# A nanobody against a bacterial 20S proteasome subunit

The surface this nanobody covers combines a helical face, where small residues lie between aromatic ones, with neighbouring strands and loops. It belongs to a bacterial protein listed as 20S proteasome subunits A/B. All structures and binding effects here are computed, not measured.

Target: MSTVVVVKKAGRVVIAADTLTSFGDTKCRGKYIENKDKILTFKDSYIGLVGSAAHSNVFYSIINNYANLLSFKSREDIFESYIKLHPILKEKYFLTTQEGDESEQVYESSQINALITNRYGIFGVFSWREVYDYERFWAVGSGSSFALGAMYAAYDLLSTPEEIAKVGVEAGAEFDNGSALPDSIYSVQLKVVEK

Starting nanobody: QVQLVESGGGLVQAGGSLRLSCAASGYTGNVLAYGWFRQAPGKEREGVAAMAVGGDLILYADSVKGRFTISRDKGKNTVYLQMDSLKPEDTATYYCAAFILISEPGAETQWGQGTQVTVSS

Modelled complex:
């Protein structure tokens, strides 16, 4: 359970996340663990994962062992990277590809939802490899509705993407029982596009 | 889908007060935030005040802090903007907006038609 947000404004992009880990009814605040950060770094990209804590270890191993297959420069690059990763996830990391009723599932599931932030923008990639390029902001995880409402309220009233992202994660942490402060936050300058 | 109708605009002397209302009808279960925006002639639309539906976040533009108050009556599905100590610079068309989560990973802003506020000196 998590609150992960991405924000684009004023020539910068931001990703932020809470640091709570939950074990059933027991919560482990980020201050009690060294690997609390839900955001992974890959070259100049930041990747926020939601779901099982095991996803972080899998992606950490992918970054170290399969980096040459990955490009996160565009919606299309992210899709192709995830297509190349899917057989590796199944064969090397033992991914179970069934997510729900098999008769209604059109594609094998990666069971991974992520937000990506880099100099090219803010993106979402979902379990059927749906990839989105967001214009302003988005959020994922159990706290996402609180974060989305708060960031909408803040977007046209706060000037920096960092302030907007903190408001979003703080709303998730305050009201979602699966999210808690402290947060982690990363900012990247967008690539300048001349017209 | 939610529909928004603003009312309460009009002509008022500087230093006066007005209360704008935004009646929300239709389906509101997917609304995550409400906002008030304004647009003066020859200027871009700007945010004035906003509130998140979940939780207690309320924010104001610096130009209206301490003078304007956003509030919501859940029972009537109505969002208000109380405008006190009005200045000629507050003259604009005021729009209510709702931020709506849609079934795809995405969102929309639903707008009202606007109500005119004119503040004379």
């Amino acid at each position: 359970m998590s609150t992960v947000v991405v924000v684009k404004k004023a020539g910068r992009v931001v990703i932020a996340a809470d640091t709570l880990t939950s074990f059933g009814d027991t919560k482990c605040r980020g201050k009690y663990i060294e690997n609390k950060d839900k955001i992974l770094t890959f070259k100049d990209s930041y990747i926020g994962l939601v779901g099982s804590a095991a996803h972080s270890n899998v992606f950490y191993s992918i970054i170290n062992n399969y980096a040459n297959l990955l490009s996160f420069k565009s919606r299309e690059d992210i899709f192709e990277s995830y297509i190349k990763l899917h057989p590796i996830l199944k064969e090397k990391y033992f991914l179970t590809t069934q997510e729900g009723d098999e008769s209604e599932q059109v594609y094998e599931s990666s069971q991974i939802n992520a937000l990506i932030t880099n100099r090219y923008g803010i993106f979402g990639v979902f379990s059927w490899r749906e990839v989105y390029d967001y214009e302003r902001f988005w959020a994922v995880g159990s706290g996402s509705s609180f974060a989305l409402g708060a960031m909408y309220a803040a977007y046209d009233l706060l000037s920096t993407p960092e302030e907007i992202a903190k408001v979003g994660v703080e709303a998730g942490a305050e009201f979602d029982n699966g999210s808690a402060l402290p947060d982690s936050i990363y900012s990247v300058q967008l690539k300048v596009v001349e017209k | 889908q939610v529909q928004l109708v603003e009312s309460g605009g009009g002509l008022v002397q500087a230093g006066g007060s007005l209360r704008l209302s935004c009646a929300a009808s239709g389906y509101t279960g997917n609304v995550l935030a409400y906002g008030w925006f304004r647009q003066a002639p020859g200027k871009e639309r700007e945010g004035v005040a906003a509130m998140a539906v979940g939780g207690d976040l309320i924010l104001y533009a610096d130009s209206v802090k301490g003078r304007f108050t956003i509030s919501r009556d859940k029972g009537k599905n109505t969002v208000y903007l109380q405008m006190d100590s009005l200045k000629p610079e507050d003259t604009a068309t005021y729009y209510c907006a709702a931020f709506i989560l849609i079934s795809e990973p995405g969102a929309e802003t639903q707008w009202g038609q606007g109500t005119q506020v004119t503040v004379s000196s």

Numbering is sequential along each chain, not an antibody scheme. Swapped positions belong to the binder, and the residues they touch belong to the target. Each trial alters the incumbent, the best design so far.

## Trial 1: T to D at position 109

Problem. T109 in CDR3 grazes the target's R136 and Y152. With aspartate here, does the binder gain or lose predicted affinity?

Solution. It loses a great deal, and no reliable binding pose emerges. Such light contacts do not explain the drop, though a charge beside Y152 may be costly.

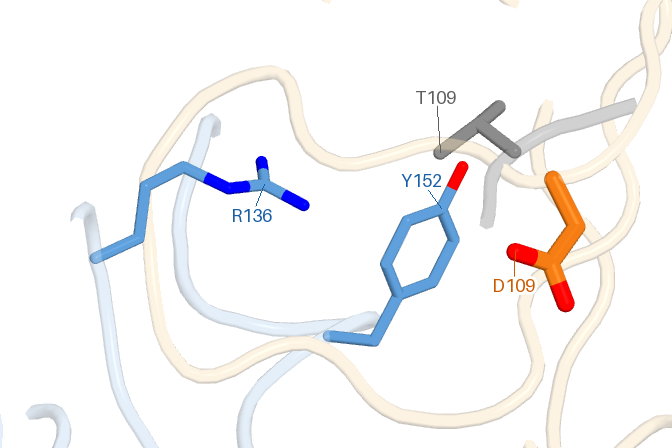
T to D at position 109, overlaid on the incumbent's pose near R136 and Y152, with the old side chain gray, the new one orange and target residues blue. Only one of the repeated predictions is pictured each time, with dashes for its possible hydrogen bonds; the text goes by what most predictions agree on, which may be fewer bonds.

## Trial 2: D to I at position 56

Problem. D56 in CDR2 only brushes F175. What is your best estimate: does isoleucine strengthen, weaken or preserve binding?

Solution. It weakens it severely, by this estimate, leaving the pose uncertain. The contacts offer no explanation; perhaps a branched, greasy side chain disturbs the loop's shape.

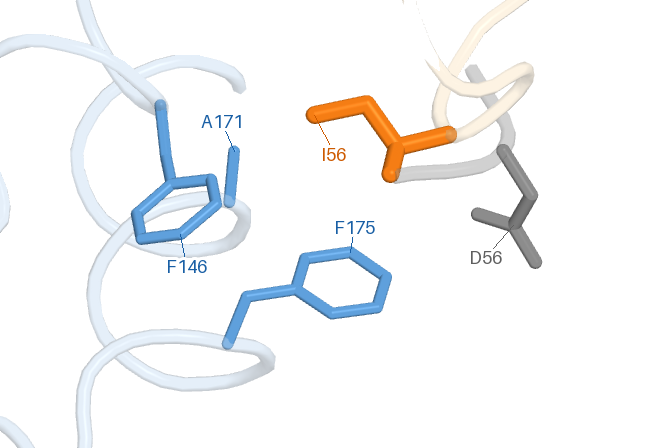
D to I at position 56, with the target's F146, A171 and F175.

## Trial 3: A to T at position 33

Problem. A33 in CDR1 rests against G149 and Y152. Is threonine bad news for predicted binding?

Solution. Yes, it is bad news. Threonine hydrogen-bonds to the backbone of G149 and touches Y152 and A153, but its bulk probably crowds a close approach to the helix.

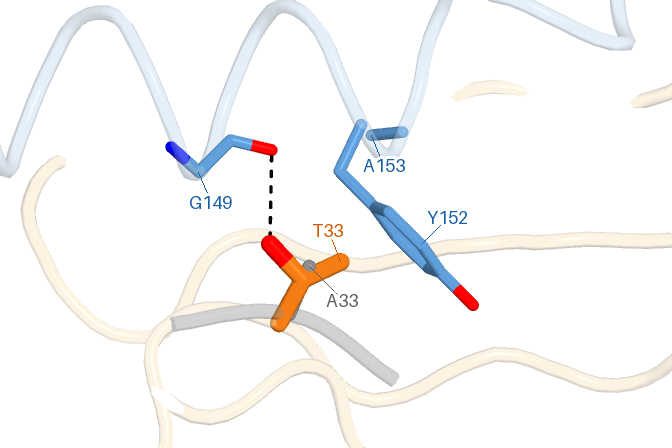
A to T at position 33, with the target's G149, Y152 and A153.

## Trial 4: L to F at position 57

Problem. L57 in CDR2 lies against A150. Indicate whether phenylalanine raises, lowers or preserves predicted binding.

Solution. It lowers it. The ring keeps A150 and also reaches A153 and V167, so lost contact is not the cause. A rigid ring may fit this shallow surface less comfortably than leucine.

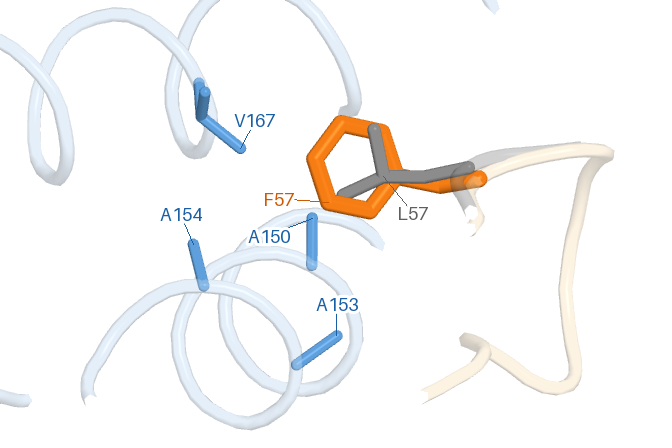
L to F at position 57, with the target's A150, A153, A154 and V167.

## Trial 5: F to W at position 99

Problem. F99 in CDR3 nestles among F137, L148 and Y152. What is the computed verdict on tryptophan?

Solution. Highly detrimental, with no dependable pose. This hydrophobic pocket seems closely matched to a phenyl ring, and the larger indole probably overfills it.

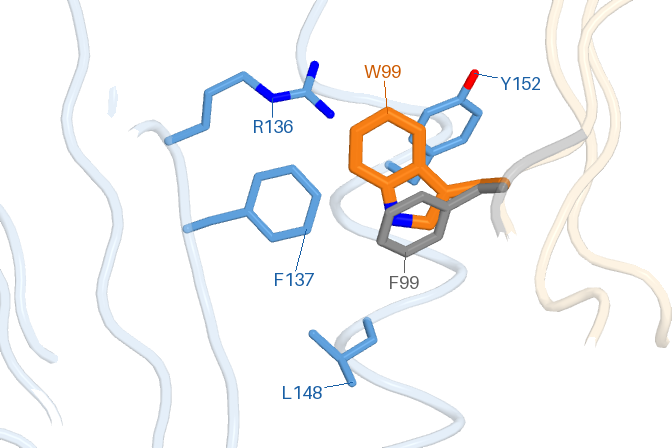
W in place of F at position 99, overlaid on the incumbent's pose near R136, F137, L148 and Y152.

## Trial 6: L to N at position 59

Problem. L59 in CDR2 covers A154, L157 and L158. Would asparagine make predicted binding worse or better?

Solution. Far worse, and the binder cannot be placed with confidence. A polar amide likely lacks both the reach and the hydrophobic surface this patch needs.

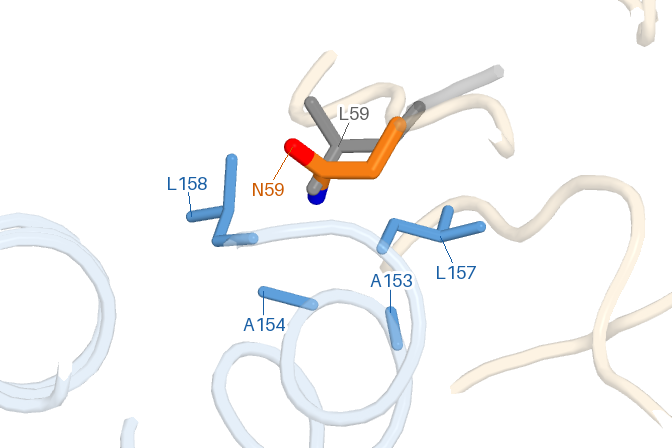
L to N at position 59, with the target's A153, A154, L157 and L158.

## Trial 7: L to V at position 59

Problem. The same leucine, against A154, L157 and L158, becomes valine. Is affinity expected to be gained or lost?

Solution. Lost, by a wide margin, again without a reliable pose. Hydrophobicity alone appears insufficient: valine is one carbon shorter and branches nearer the backbone.

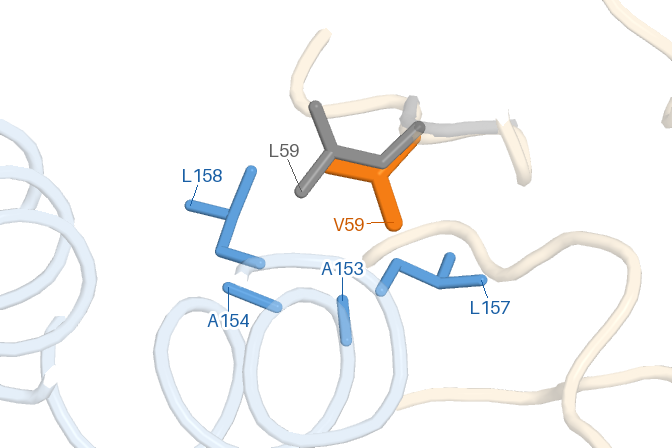
L to V at position 59, overlaid on the incumbent's pose near A153, A154, L157 and L158.

## Trial 8: D to G at position 56

Problem. Glycine replaces D56, which skims F175. Would you estimate that binding is strengthened, weakened or preserved?

Solution. Roughly preserved, by this estimate, and the incumbent stays. Glycine makes no lasting target contact. The aspartate thus seems dispensable, suggesting that trial 2 suffers from what isoleucine adds.

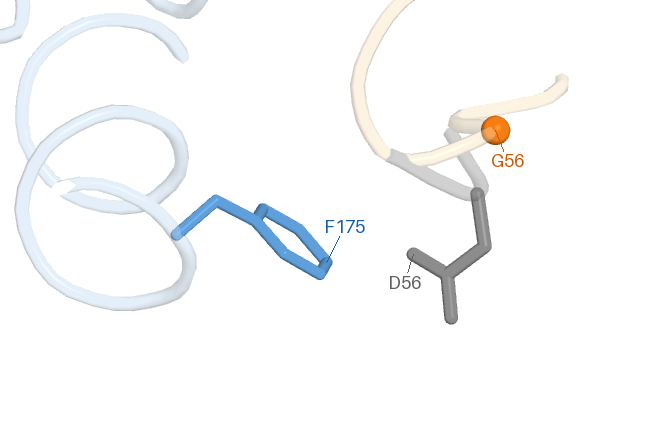
D to G at position 56, with the target's F175.

## Trial 9: G to D at position 55

Problem. G55 in CDR2 lightly touches F146 and F175. Does aspartate spell bad news for modelled binding?

Solution. Yes, the variant fares worse. Aspartate presses against F175, a poor partner for a negative charge, and the loop may also miss glycine's flexibility.

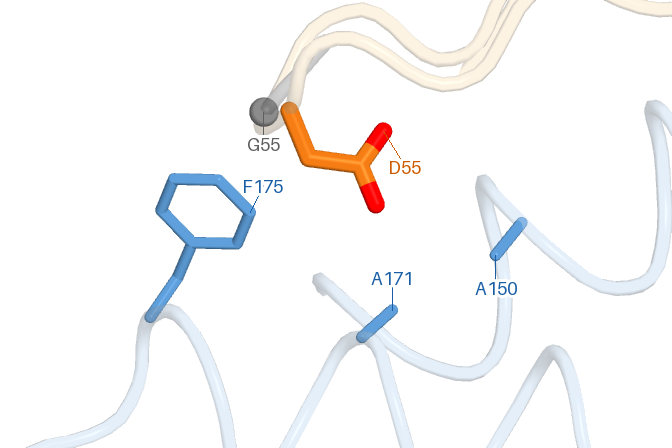
G to D at position 55, with the target's A150, A171 and F175.

## Trial 10: G to L at position 54

Problem. G54 in CDR2 just reaches F146. Indicate whether leucine raises, lowers or preserves predicted binding.

Solution. It raises it, and this variant becomes the incumbent. Leucine settles against S145 and F146, plausibly covering aromatic surface that glycine leaves exposed.

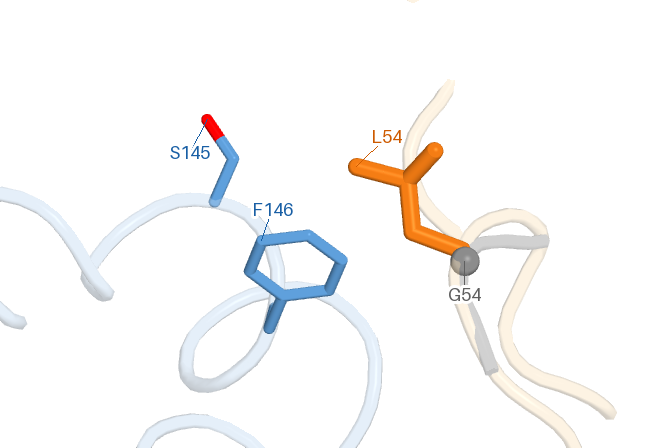
G to L at position 54, with the target's S145 and F146.

## Trial 11: A to W at position 52

Problem. A52 in CDR2 sits against G149. What is the computed verdict on tryptophan?

Solution. Strongly detrimental, with no trustworthy pose. Alanine facing glycine lets the two backbones come close, which probably leaves no room for an indole.

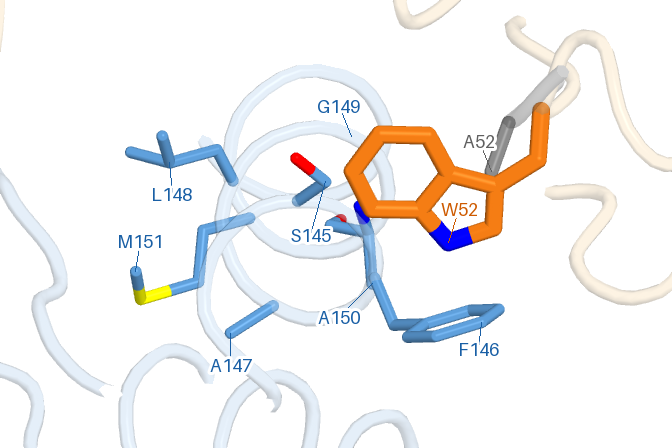
A to W at position 52, overlaid on the incumbent's pose beside target residues S145 to M151.

## Trial 12: F to I at position 99

Problem. Isoleucine replaces F99 among F137, L148 and Y152. Would the binder be expected to bind worse or better?

Solution. Much worse, and its placement becomes uncertain. Together with trial 5, this suggests that the pocket selects for a flat ring of phenylalanine's size.

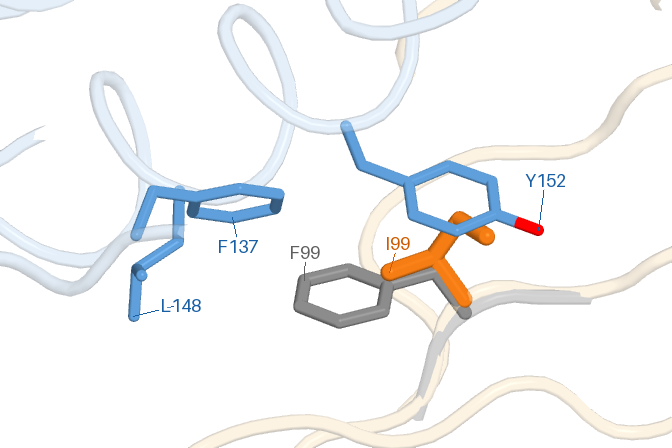
F to I at position 99, overlaid on the incumbent's pose near F137, L148 and Y152.

## Trial 13: L to G at position 59

Problem. Glycine replaces the leucine that covers A154, L157 and L158. Does the variant gain or lose predicted affinity?

Solution. It loses heavily, and no convincing pose remains. Like asparagine and valine, glycine presumably cannot span this hydrophobic patch.

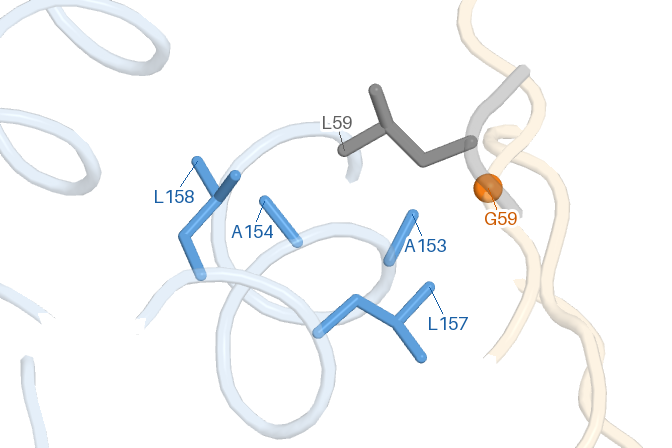
L to G at position 59, with the target's A153, A154, L157 and L158.

## Trial 14: G to K at position 106

Problem. G106 in CDR3 grazes W138. By your best estimate, does lysine strengthen, weaken or preserve binding?

Solution. It strengthens it, by this estimate, and joins L54 in the incumbent. Lysine lies against Y132, whose ring suits a long, positively tipped chain. The backbone of the binder's P105 gains a hydrogen bond to the target's Y134, while the binder's T109 loses one to Y152, so a shift of the loop may contribute.

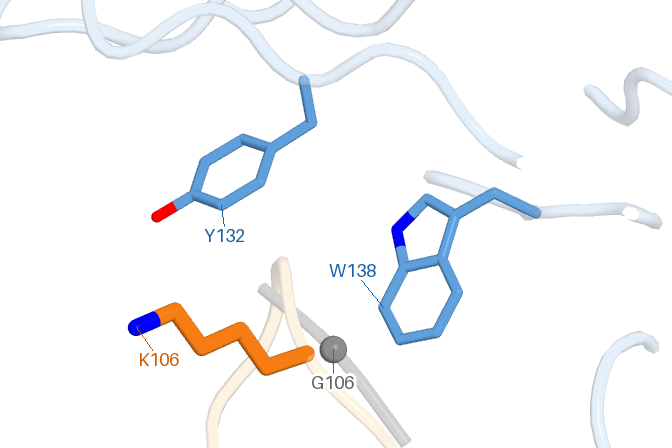
G to K at position 106, with the target's Y132 and W138.

## Trial 15: L to P at position 54

Problem. L54 now touches S145 and F146. Is proline bad news for predicted binding?

Solution. No, neither good nor bad, so leucine stays. Proline keeps F146 but gives up S145, and the binder's L59 loses contact with L158. Nonpolar contact with F146 seems to be what matters at position 54.

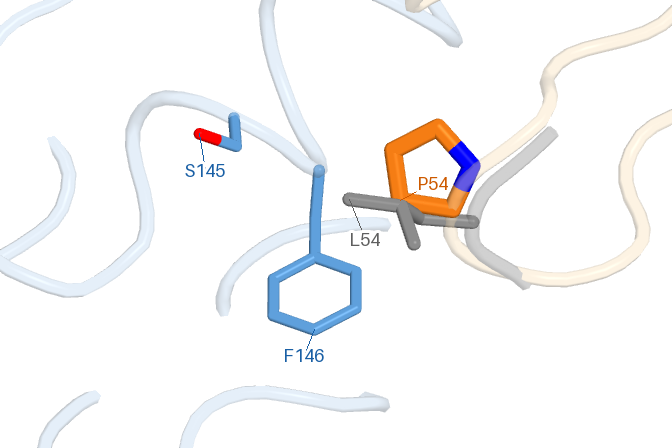
L to P at position 54, with the target's S145 and F146.

## Trial 16: L to Q at position 32

Problem. L32 in CDR1 leans on L148. Indicate whether glutamine raises, lowers or preserves predicted binding.

Solution. It lowers it. Glutamine leaves L148 and merely brushes S145 and G149, probably a poor trade for a hydrophobic contact between two leucines.

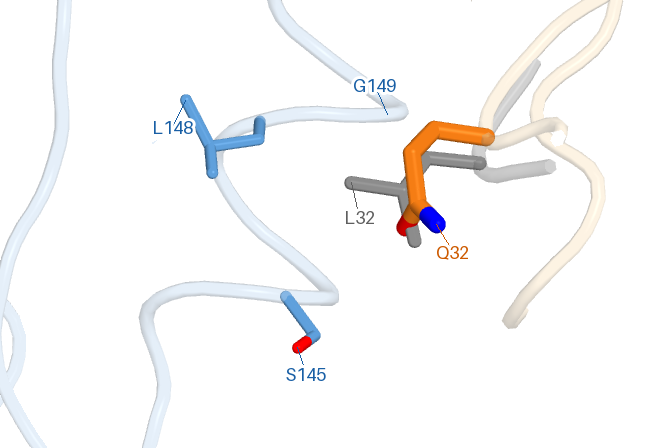
L to Q at position 32, with the target's S145, L148 and G149.

## Trial 17: P to S at position 105

Problem. P105 in CDR3 touches F126 and Y132, and its backbone hydrogen-bonds to Y134. What is the computed verdict on serine?

Solution. Beneficial, and the swap is kept. Serine retains all these contacts and adds a hydrogen bond to Y132, a likely source of the gain, though a freer backbone may also help.

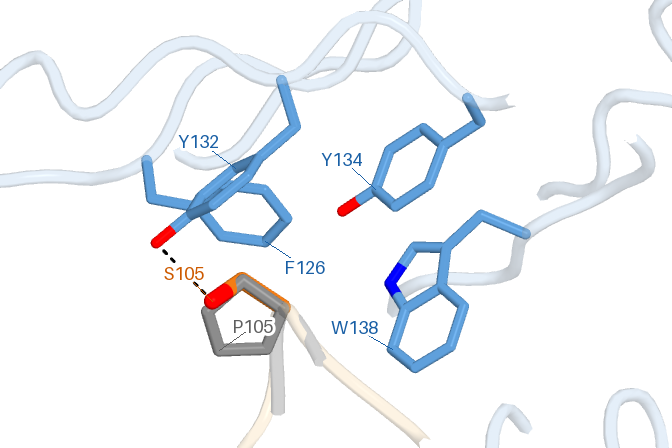
P to S at position 105, with the target's F126, Y132, Y134 and W138.

## What this target wants

The best design carries three swaps: G to L at position 54, G to K at position 106 and P to S at position 105. It is predicted to bind far better than the start, with a confidently modelled interface.

Final nanobody: QVQLVESGGGLVQAGGSLRLSCAASGYTGNVLAYGWFRQAPGKEREGVAAMAVLGDLILYADSVKGRFTISRDKGKNTVYLQMDSLKPEDTATYYCAAFILISESKAETQWGQGTQVTVSS

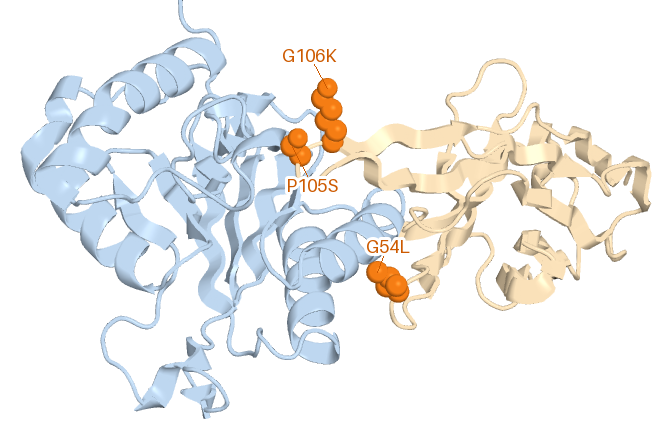
The final complex, with the target pale blue, the binder pale orange and the side chains that differ from the start as orange spheres.

On the helical face, the predictions favor hydrophobic side chains of closely matched size. The binder's F99 fits among the target's F137, L148 and Y152, and its L59 covers A154 and L157; neither tolerates any replacement tried. Leucine also suits position 32 against L148 and position 57 against A150. Positions 33 and 52 favor alanine opposite G149, and position 54 favors leucine or proline against F146.

Along the strands, the predictions favor the binder's S105 and K106 against the target's Y132, combining packing with hydrogen bonding. The binder's E104 hydrogen-bonds to N113 and, through a backbone interaction, to W138, which the binder's L101 and A107 also touch; these three positions are untested.

The predictions argue against extra bulk at binder positions 33, 52, 57 and 99, smaller side chains at 59 and 99, polar ones at 32 and 59, aspartate at 55 or 109, and isoleucine at 56. An added contact or hydrogen bond appears to help only where the side chain has room and suitable neighbours.